# Editing a nanobody against a RelE/ParE family toxin

The starting design is a 125-residue nanobody that sits against its target, a type II toxin-antitoxin system RelE/ParE family toxin from the Bacteroidota/Chlorobiota group, mainly through its CDR3 loop.

Target: MKHVGVDQYWQRHDRLSPAIRKLVEHNFSVIKEYPNHPLLRLKKIDGIWSMRIGSRHRALAIEDGDTIIWFWIGTYRQYLKFIH

Starting nanobody: QVQLVESGGGVVQTGDSLMLSCTVSGHTFSVKNVGWFRQTPRKQREFVAAIEWSGGSTIYGNSVKGRFTVSRDNAKNMVYLRMNSLKPEDTAVYFCAVIVFSTNLLRLEDAYIYWGQGTQVTVSS

Here is the predicted structure of the unmutated complex.
């Protein structure tokens, strides 16, 4: 399973605080070794994967073949806009 | 993955018309919606128009409603933005972008996953 981020994902990622970026790095290191790790809280709703980043952030992805494409990251409040 | 290339930009006079094209290639079977956005150096990116790929329904931003028309040719994998009655405030870089999942959030920039590099439109007074 290959993971990639599109330009808009990285633009949002780079505006996050250093602390949140470190949690992102940690979670991606975990997903590579333990893809089903329960603390990642991976969910798929209407074709969109979400991953928990600390208590207040989420990252979103779609599947394209064997690739997971991360297209968004932001606060949980912002994430709620995608599921309503 | 989906690739997008805009074309048709240029310099025109106030009141003129211009048609932009967006060529959509790659995994086009996944495309659900195509949108047009525009960007000036001093403002955030503004929603212009969107069209549903399969059904062809359209929506427009308030500043362009009645003047701009978005259309598609699915056989050619093309989307068009016809811009009529152009004004100096329409001067911007115009981008096309795609949504590849089912949503009604067509005005939300963050829902668009793949973006073109943009084409400049300049409207002289």
């Amino acid at each position: 399973m290959k993971h990639v981020g599109v330009d808009q994902y990285w633009q949002r990622h780079d505006r996050l605080s250093p602390a949140i970026r470190k949690l992102v790095e940690h979670n991606f290191s975990v997903i590579k070794e333990y893809p089903n790790h329960p603390l990642l809280r991976l969910k798929k709703i209407d074709g969109i994967w979400s991953m928990r980043i600390g208590s207040r952030h989420r990252a979103l992805a779609i599947e394209d073949g064997d690739t997971i494409i991360w297209f968004w990251i932001g606060t949980y409040r912002q994430y709620l806009k995608f599921i309503h | 993955q989906v690739q997008l290339v805009e074309s048709g930009g240029g310099v025109v006079q106030t009141g003129d018309s211009l048609m932009l094209s967006c060529t959509v290639s790659g995994h086009t079977f996944s495309v659900k919606n195509v949108g047009w956005f525009r960007q000036t150096p001093r403002k955030q990116r503004e929603f212009v128009a969107a069209i549903e790929w399969s059904g062809g329904s359209t929506i427009y931003g308030n500043s362009v409603k009645g003047r701009f028309t978005v259309s598609r040719d699915n056989a050619k994998n093309m989307v068009y933005l016809r811009m009529n009655s152009l004004k100096p405030e329409d001067t911007a870089v115009y981008f096309c972008a795609v949504i590849v999942f089912s949503t009604n959030l067509l005005r939300l920039e963050d829902a668009y996953i793949y973006w073109g590099q943009g084409t400049q439109v300049t409207v002289s007074s």

All structures and binding outcomes here are computed, and none has been tested by experiment. Numbering runs sequentially along each chain, with no antibody scheme.

In CDR3, F101 rests on the target's I48 and F71, L105 on F82, Y114 on V6, and I113 on V6, I62 and F71. The nanobody's D110 forms a salt bridge with R12, hydrogen bonds to W72, and lies against W72 and F82. Y112 and I113 make backbone hydrogen bonds to the target's Q8, while H27 in CDR1 hydrogen bonds to D64.

Edits are always to the nanobody, and each mutant is compared with the parent sequence, the best design up to that point.

Mutant 1. V100W enlarges a CDR3 valine that grazes the target's I62. The predicted effect on binding is neutral, and the parent sequence stays. Tryptophan sits more fully against I62, but that extra hydrophobic contact brings no evident gain.

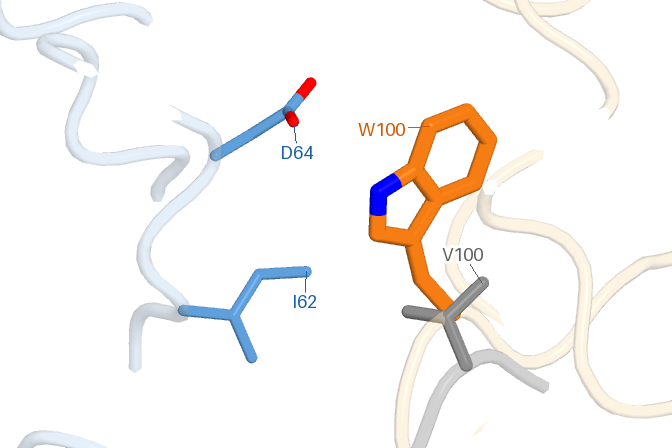
V100W near the target's I62 and D64, with the old side chain gray, the new one orange and target residues blue. Here and below, any dashes link polar atoms that lie close in one sampled model; the text goes by what most predictions agree on, which may be fewer bonds.

Mutant 2. E109A+Y112W changes a glutamate that brushes the target's Q8 and a tyrosine with a backbone hydrogen bond to it. Swapped into the parent sequence, the pair boosts predicted binding and is carried forward. W112 keeps the bond, A109 has no lasting contact, and F101 loses the target's F71. These contacts don't explain the gain, and neither edit can be credited alone.

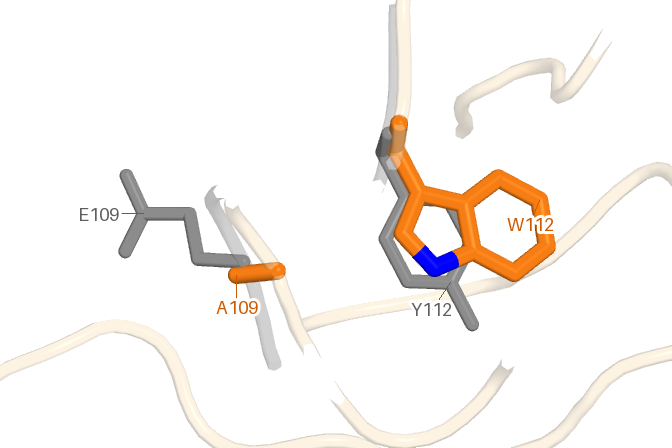
E109A+Y112W, with no target residue close enough to draw.

Mutant 3. F29S replaces a CDR1 phenylalanine that makes no consistent contact with the target. In the model, the complex is stabilized, so S29 joins the parent sequence. Serine doesn't engage the target either. The benefit may be indirect, perhaps through the shape of CDR1.

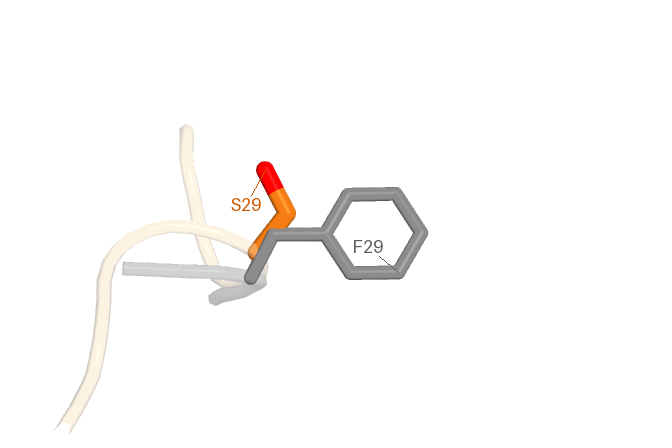
F29S, with no target residue within drawing range.

Mutant 4. F101L alters the ring lying against the target's I48 and I62. The mutant is predicted to underperform the parent sequence badly and is dropped. It cannot be placed reliably on the target. Leucine is still hydrophobic, but may lack the reach to cover both isoleucines.

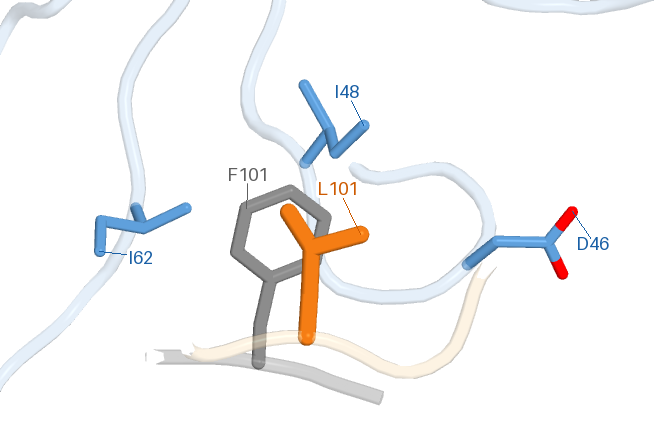
F101L beside the target's D46, I48 and I62.

Mutant 5. H27Y+Y114L changes a histidine now in only light contact with the target's D64 and the tyrosine resting on V6. Checked in silico, the pair looks like a major downgrade and is set aside. No convincing binding arrangement emerges. Losing the ring over V6 could matter, but this mutant cannot separate the two edits.

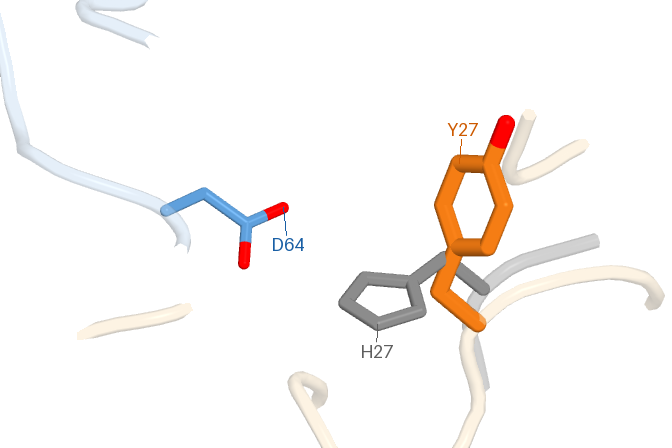
H27Y near the target's D64, with the mutant laid onto the earlier design's pose.

Mutant 6. V100M revisits the valine, which now sits against the target's I62. The predicted effect is favorable, and the edit is kept. Methionine lightly touches I62, D64 and I69, while the nanobody's S30 gains a hydrogen bond to D64 and I113 regains contact with I62. Since bulky tryptophan brought no gain, a flexible chain may help by letting its neighbors settle.

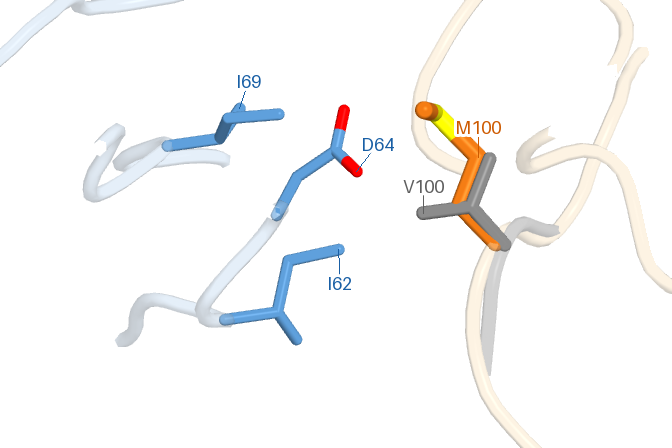
V100M among the target's I62, D64 and I69.

Mutant 7. S102A removes the hydroxyl from a CDR3 serine that skims the target's D46. The change leaves predicted binding about the same and isn't adopted. Alanine makes the same faint contact, suggesting that the hydroxyl contributes little.

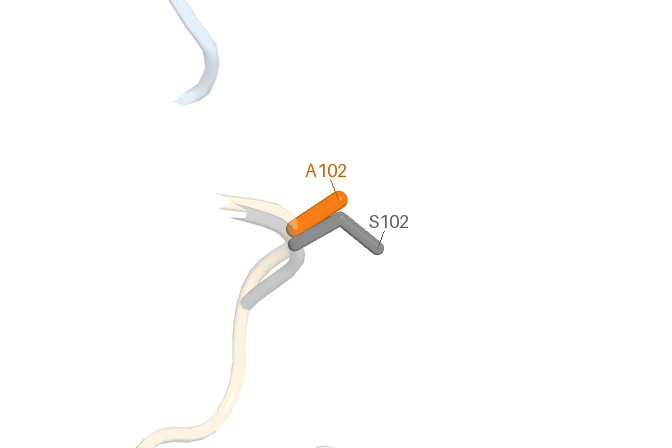
S102A, with no target residue near enough to show.

Mutant 8. A111T enlarges a CDR3 alanine that just reaches the target's F71 and F82. The modelled complex is destabilized, so alanine stays. Threonine presses more firmly on F82, but its branched, partly polar side chain may fit poorly beside these aromatic rings.

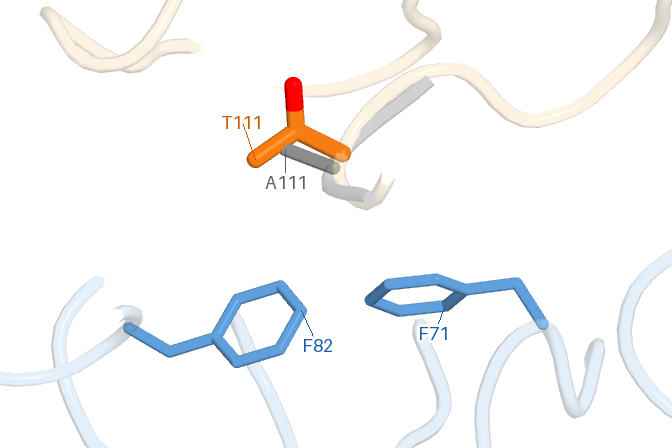
A111T next to the target's F71 and F82.

Mutant 9. L105P replaces a leucine lying against the target's F82. Its predicted standing is far below the parent sequence, and it is discarded. The model finds no dependable placement. Proline shortens the hydrophobic side chain and constrains the backbone, either of which could upset this stretch of CDR3.

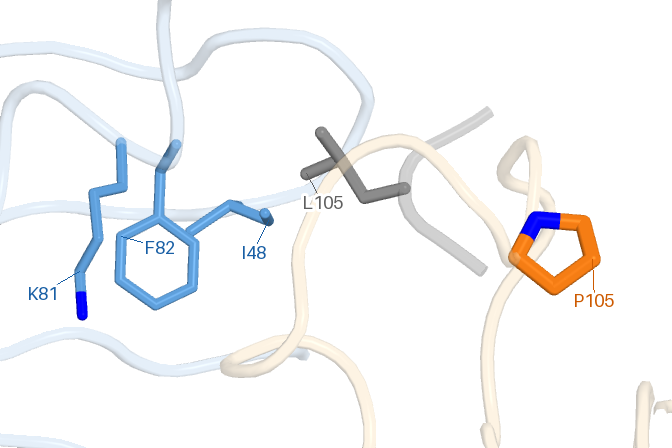
L105P laid onto the earlier design's pose, near the target's I48, K81 and F82.

Mutant 10. Y114E puts an acid in place of the tyrosine covering the target's V6. Computationally, this looks like a severe downgrade, and tyrosine stays. The position of the nanobody on the target becomes uncertain. A charged carboxylate is probably a poor substitute for a broad ring against valine.

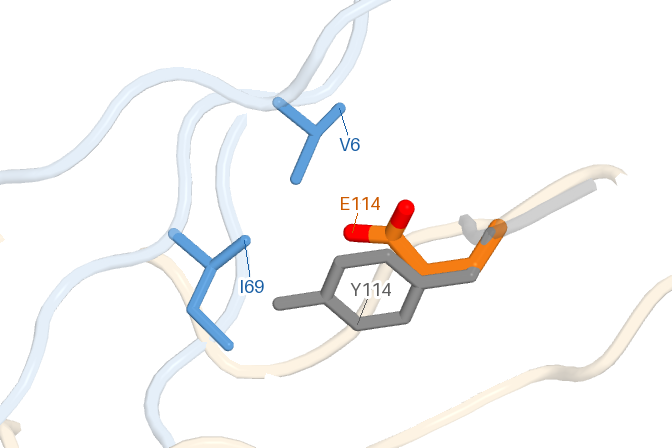
Y114E laid onto the earlier design's pose, near the target's V6 and I69.

Mutant 11. L108E+D110N changes two CDR3 residues. L108 leans on the target's K81 and F82, while D110 now forms salt bridges with both R12 and K81, alongside its contacts with W72 and F82. The predicted effect is strongly detrimental, and the pair is rejected. E108 makes no stable contact. N110 hydrogen bonds to R12 and still lies against W72 and F82, but both salt bridges and the W72 hydrogen bond are gone. Lost charge pairing and lost hydrophobic contact could each contribute.

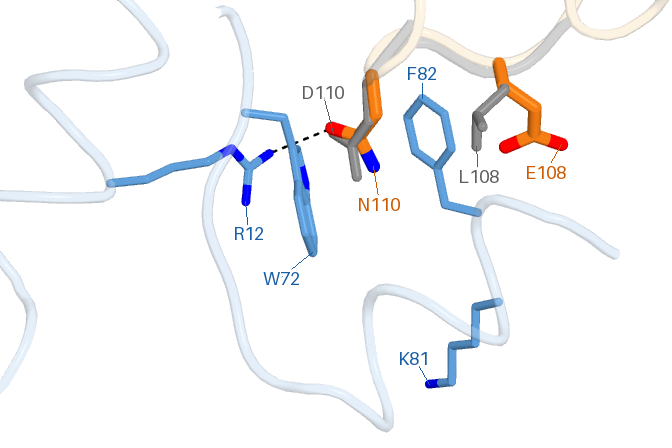
L108E+D110N with the target's R12, W72, K81 and F82.

Mutant 12. S30T adds a methyl group to the CDR1 serine that hydrogen bonds to the target's D64. The edit impairs predicted binding and is left behind. Threonine only brushes D64, perhaps because its branch keeps the hydroxyl from lining up with the carboxylate.

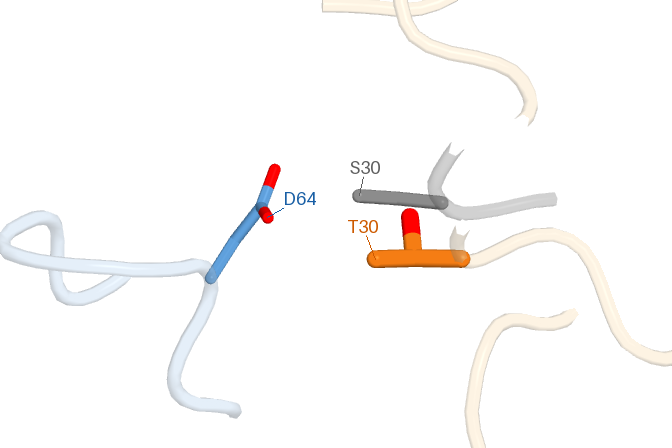
S30T beside the target's D64.

Mutant 13. S30Y swaps that same partner of the target's D64 for a large aromatic. In the model, the complex is greatly destabilized, so serine remains. Tyrosine lies against D64 without hydrogen bonding, and the nanobody's H27 loses its bond to D64 too. Added contact from M100 to I62 and from F101 to F71 doesn't compensate. Together with threonine, this suggests that the site suits a small, unbranched hydrogen bond donor.

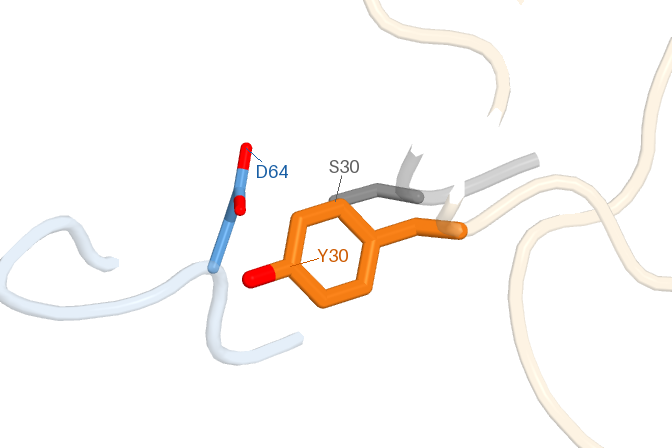
S30Y beside the target's D64.

Mutant 14. L108P replaces the leucine resting on the target's K81 and F82. It is predicted to fall well short of the parent sequence and is dropped. No trustworthy arrangement of the complex appears. Proline probably gives up leucine's contacts, and may also bend the loop.

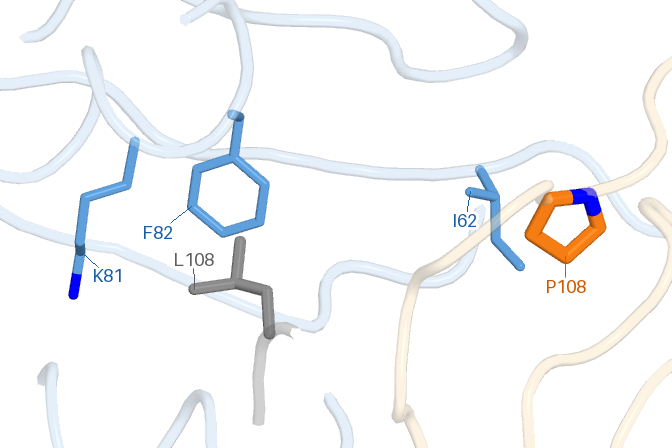
L108P laid onto the earlier design's pose, with the target's I62, K81 and F82.

Mutant 15. L108M gives the same leucine, against the target's K81 and F82, a similarly sized hydrophobic replacement. In silico it looks like a large downgrade, and leucine stays. M108 has no persistent contact, D110 loses the target's K81 and F82, and S30 loses its bond to D64. New contacts form from the nanobody's Q1 backbone to D64, M100 to I62 and F101 to F71. Leucine's particular shape may be what seats this part of the loop.

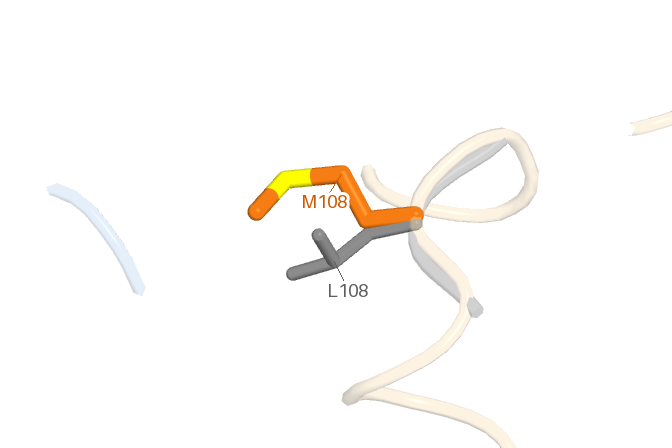
L108M, with the old binder laid onto the new pose and no target residue close enough to draw.

Mutant 16. F101M+D110W changes the phenylalanine on the target's I48 and I62 and the aspartate linking R12, K81, W72 and F82. The predicted effect is sharply unfavorable, and neither edit is kept. M101 reaches I48, I62 and F71, W110 spreads over L60, F71, W72 and F82, and M100 closes on I62. However, position 110 loses its salt bridges and hydrogen bond, and L108 leaves K81. More hydrophobic contact apparently cannot replace that network, though the edits aren't separated.

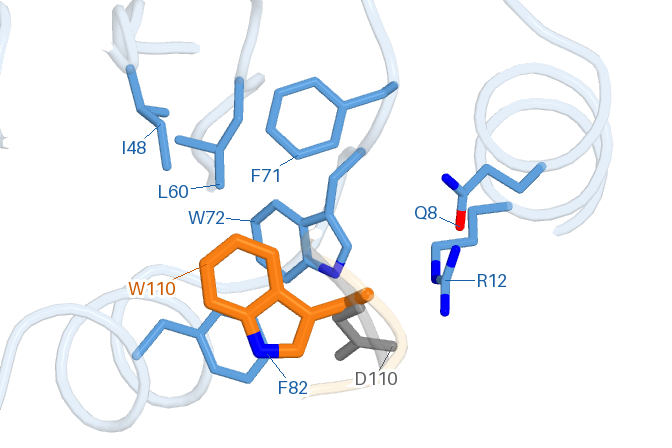
D110W surrounded by the target's Q8, R12, I48, L60, F71, W72 and F82.

Mutant 17. Y114G removes the side chain covering the target's V6. This greatly impairs predicted binding, and the parent sequence stands. Glycine has no lasting contact, L108 and D110 both lose the target's K81, and I113 loses I62. M100 gains firmer contact with I62 and D110 a backbone hydrogen bond to Q8, to little avail. The tyrosine ring may help position much of CDR3.

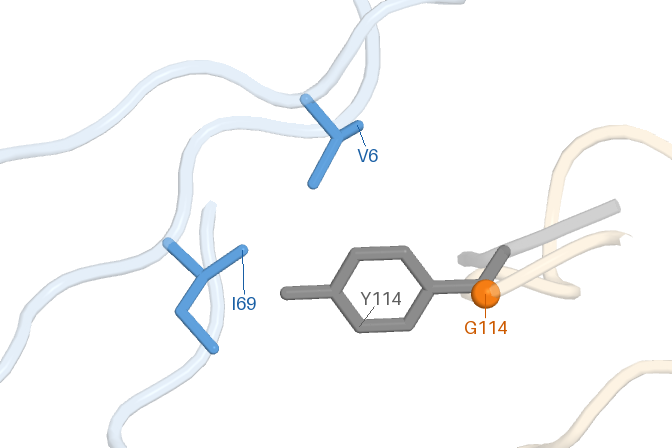
Y114G near the target's V6 and I69.

The best design overall is mutant 6, which carries F29S+V100M+E109A+Y112W. Its modelled interface is confident, and it is predicted to bind far better than the starting design.

Final nanobody: QVQLVESGGGVVQTGDSLMLSCTVSGHTSSVKNVGWFRQTPRKQREFVAAIEWSGGSTIYGNSVKGRFTVSRDNAKNMVYLRMNSLKPEDTAVYFCAVIMFSTNLLRLADAWIYWGQGTQVTVSS

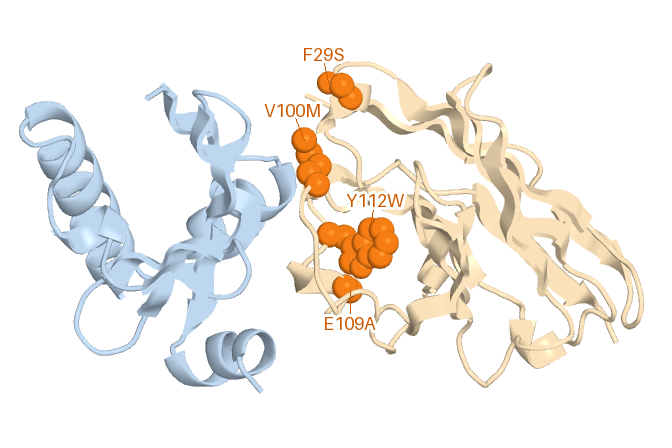
The final complex, with the target pale blue, the nanobody pale orange and the side chains that differ from the start as orange spheres.

What does this target want? The predictions favor hydrophobic side chains of well-matched shape. On the target's strands, the nanobody's F101 covers I48 and I62, and I113 covers I62 and F71. L105 and L108 meet the helical F82, with L108 also against K81, and the ring of Y114 covers V6. Flexible methionine suits position 100, and small alanine suits 111.

For polar contacts, the predictions favor aspartate at 110, pairing with the target's R12 and K81 and hydrogen bonding to W72, although it was only ever changed alongside another residue. H27 and a small serine at 30 hydrogen bond to the target's D64, while the backbone of W112 and the framework residue W115 bond to Q8.

The modelled results argue against proline at 105 or 108, larger residues at 30 or 111, and removing the ring at 114. Even the conservative F101L and L108M fare badly. The predicted gains come instead from positions with modest or no direct side-chain contact, so the approach they favor is to keep the anchors and adjust the residues around them.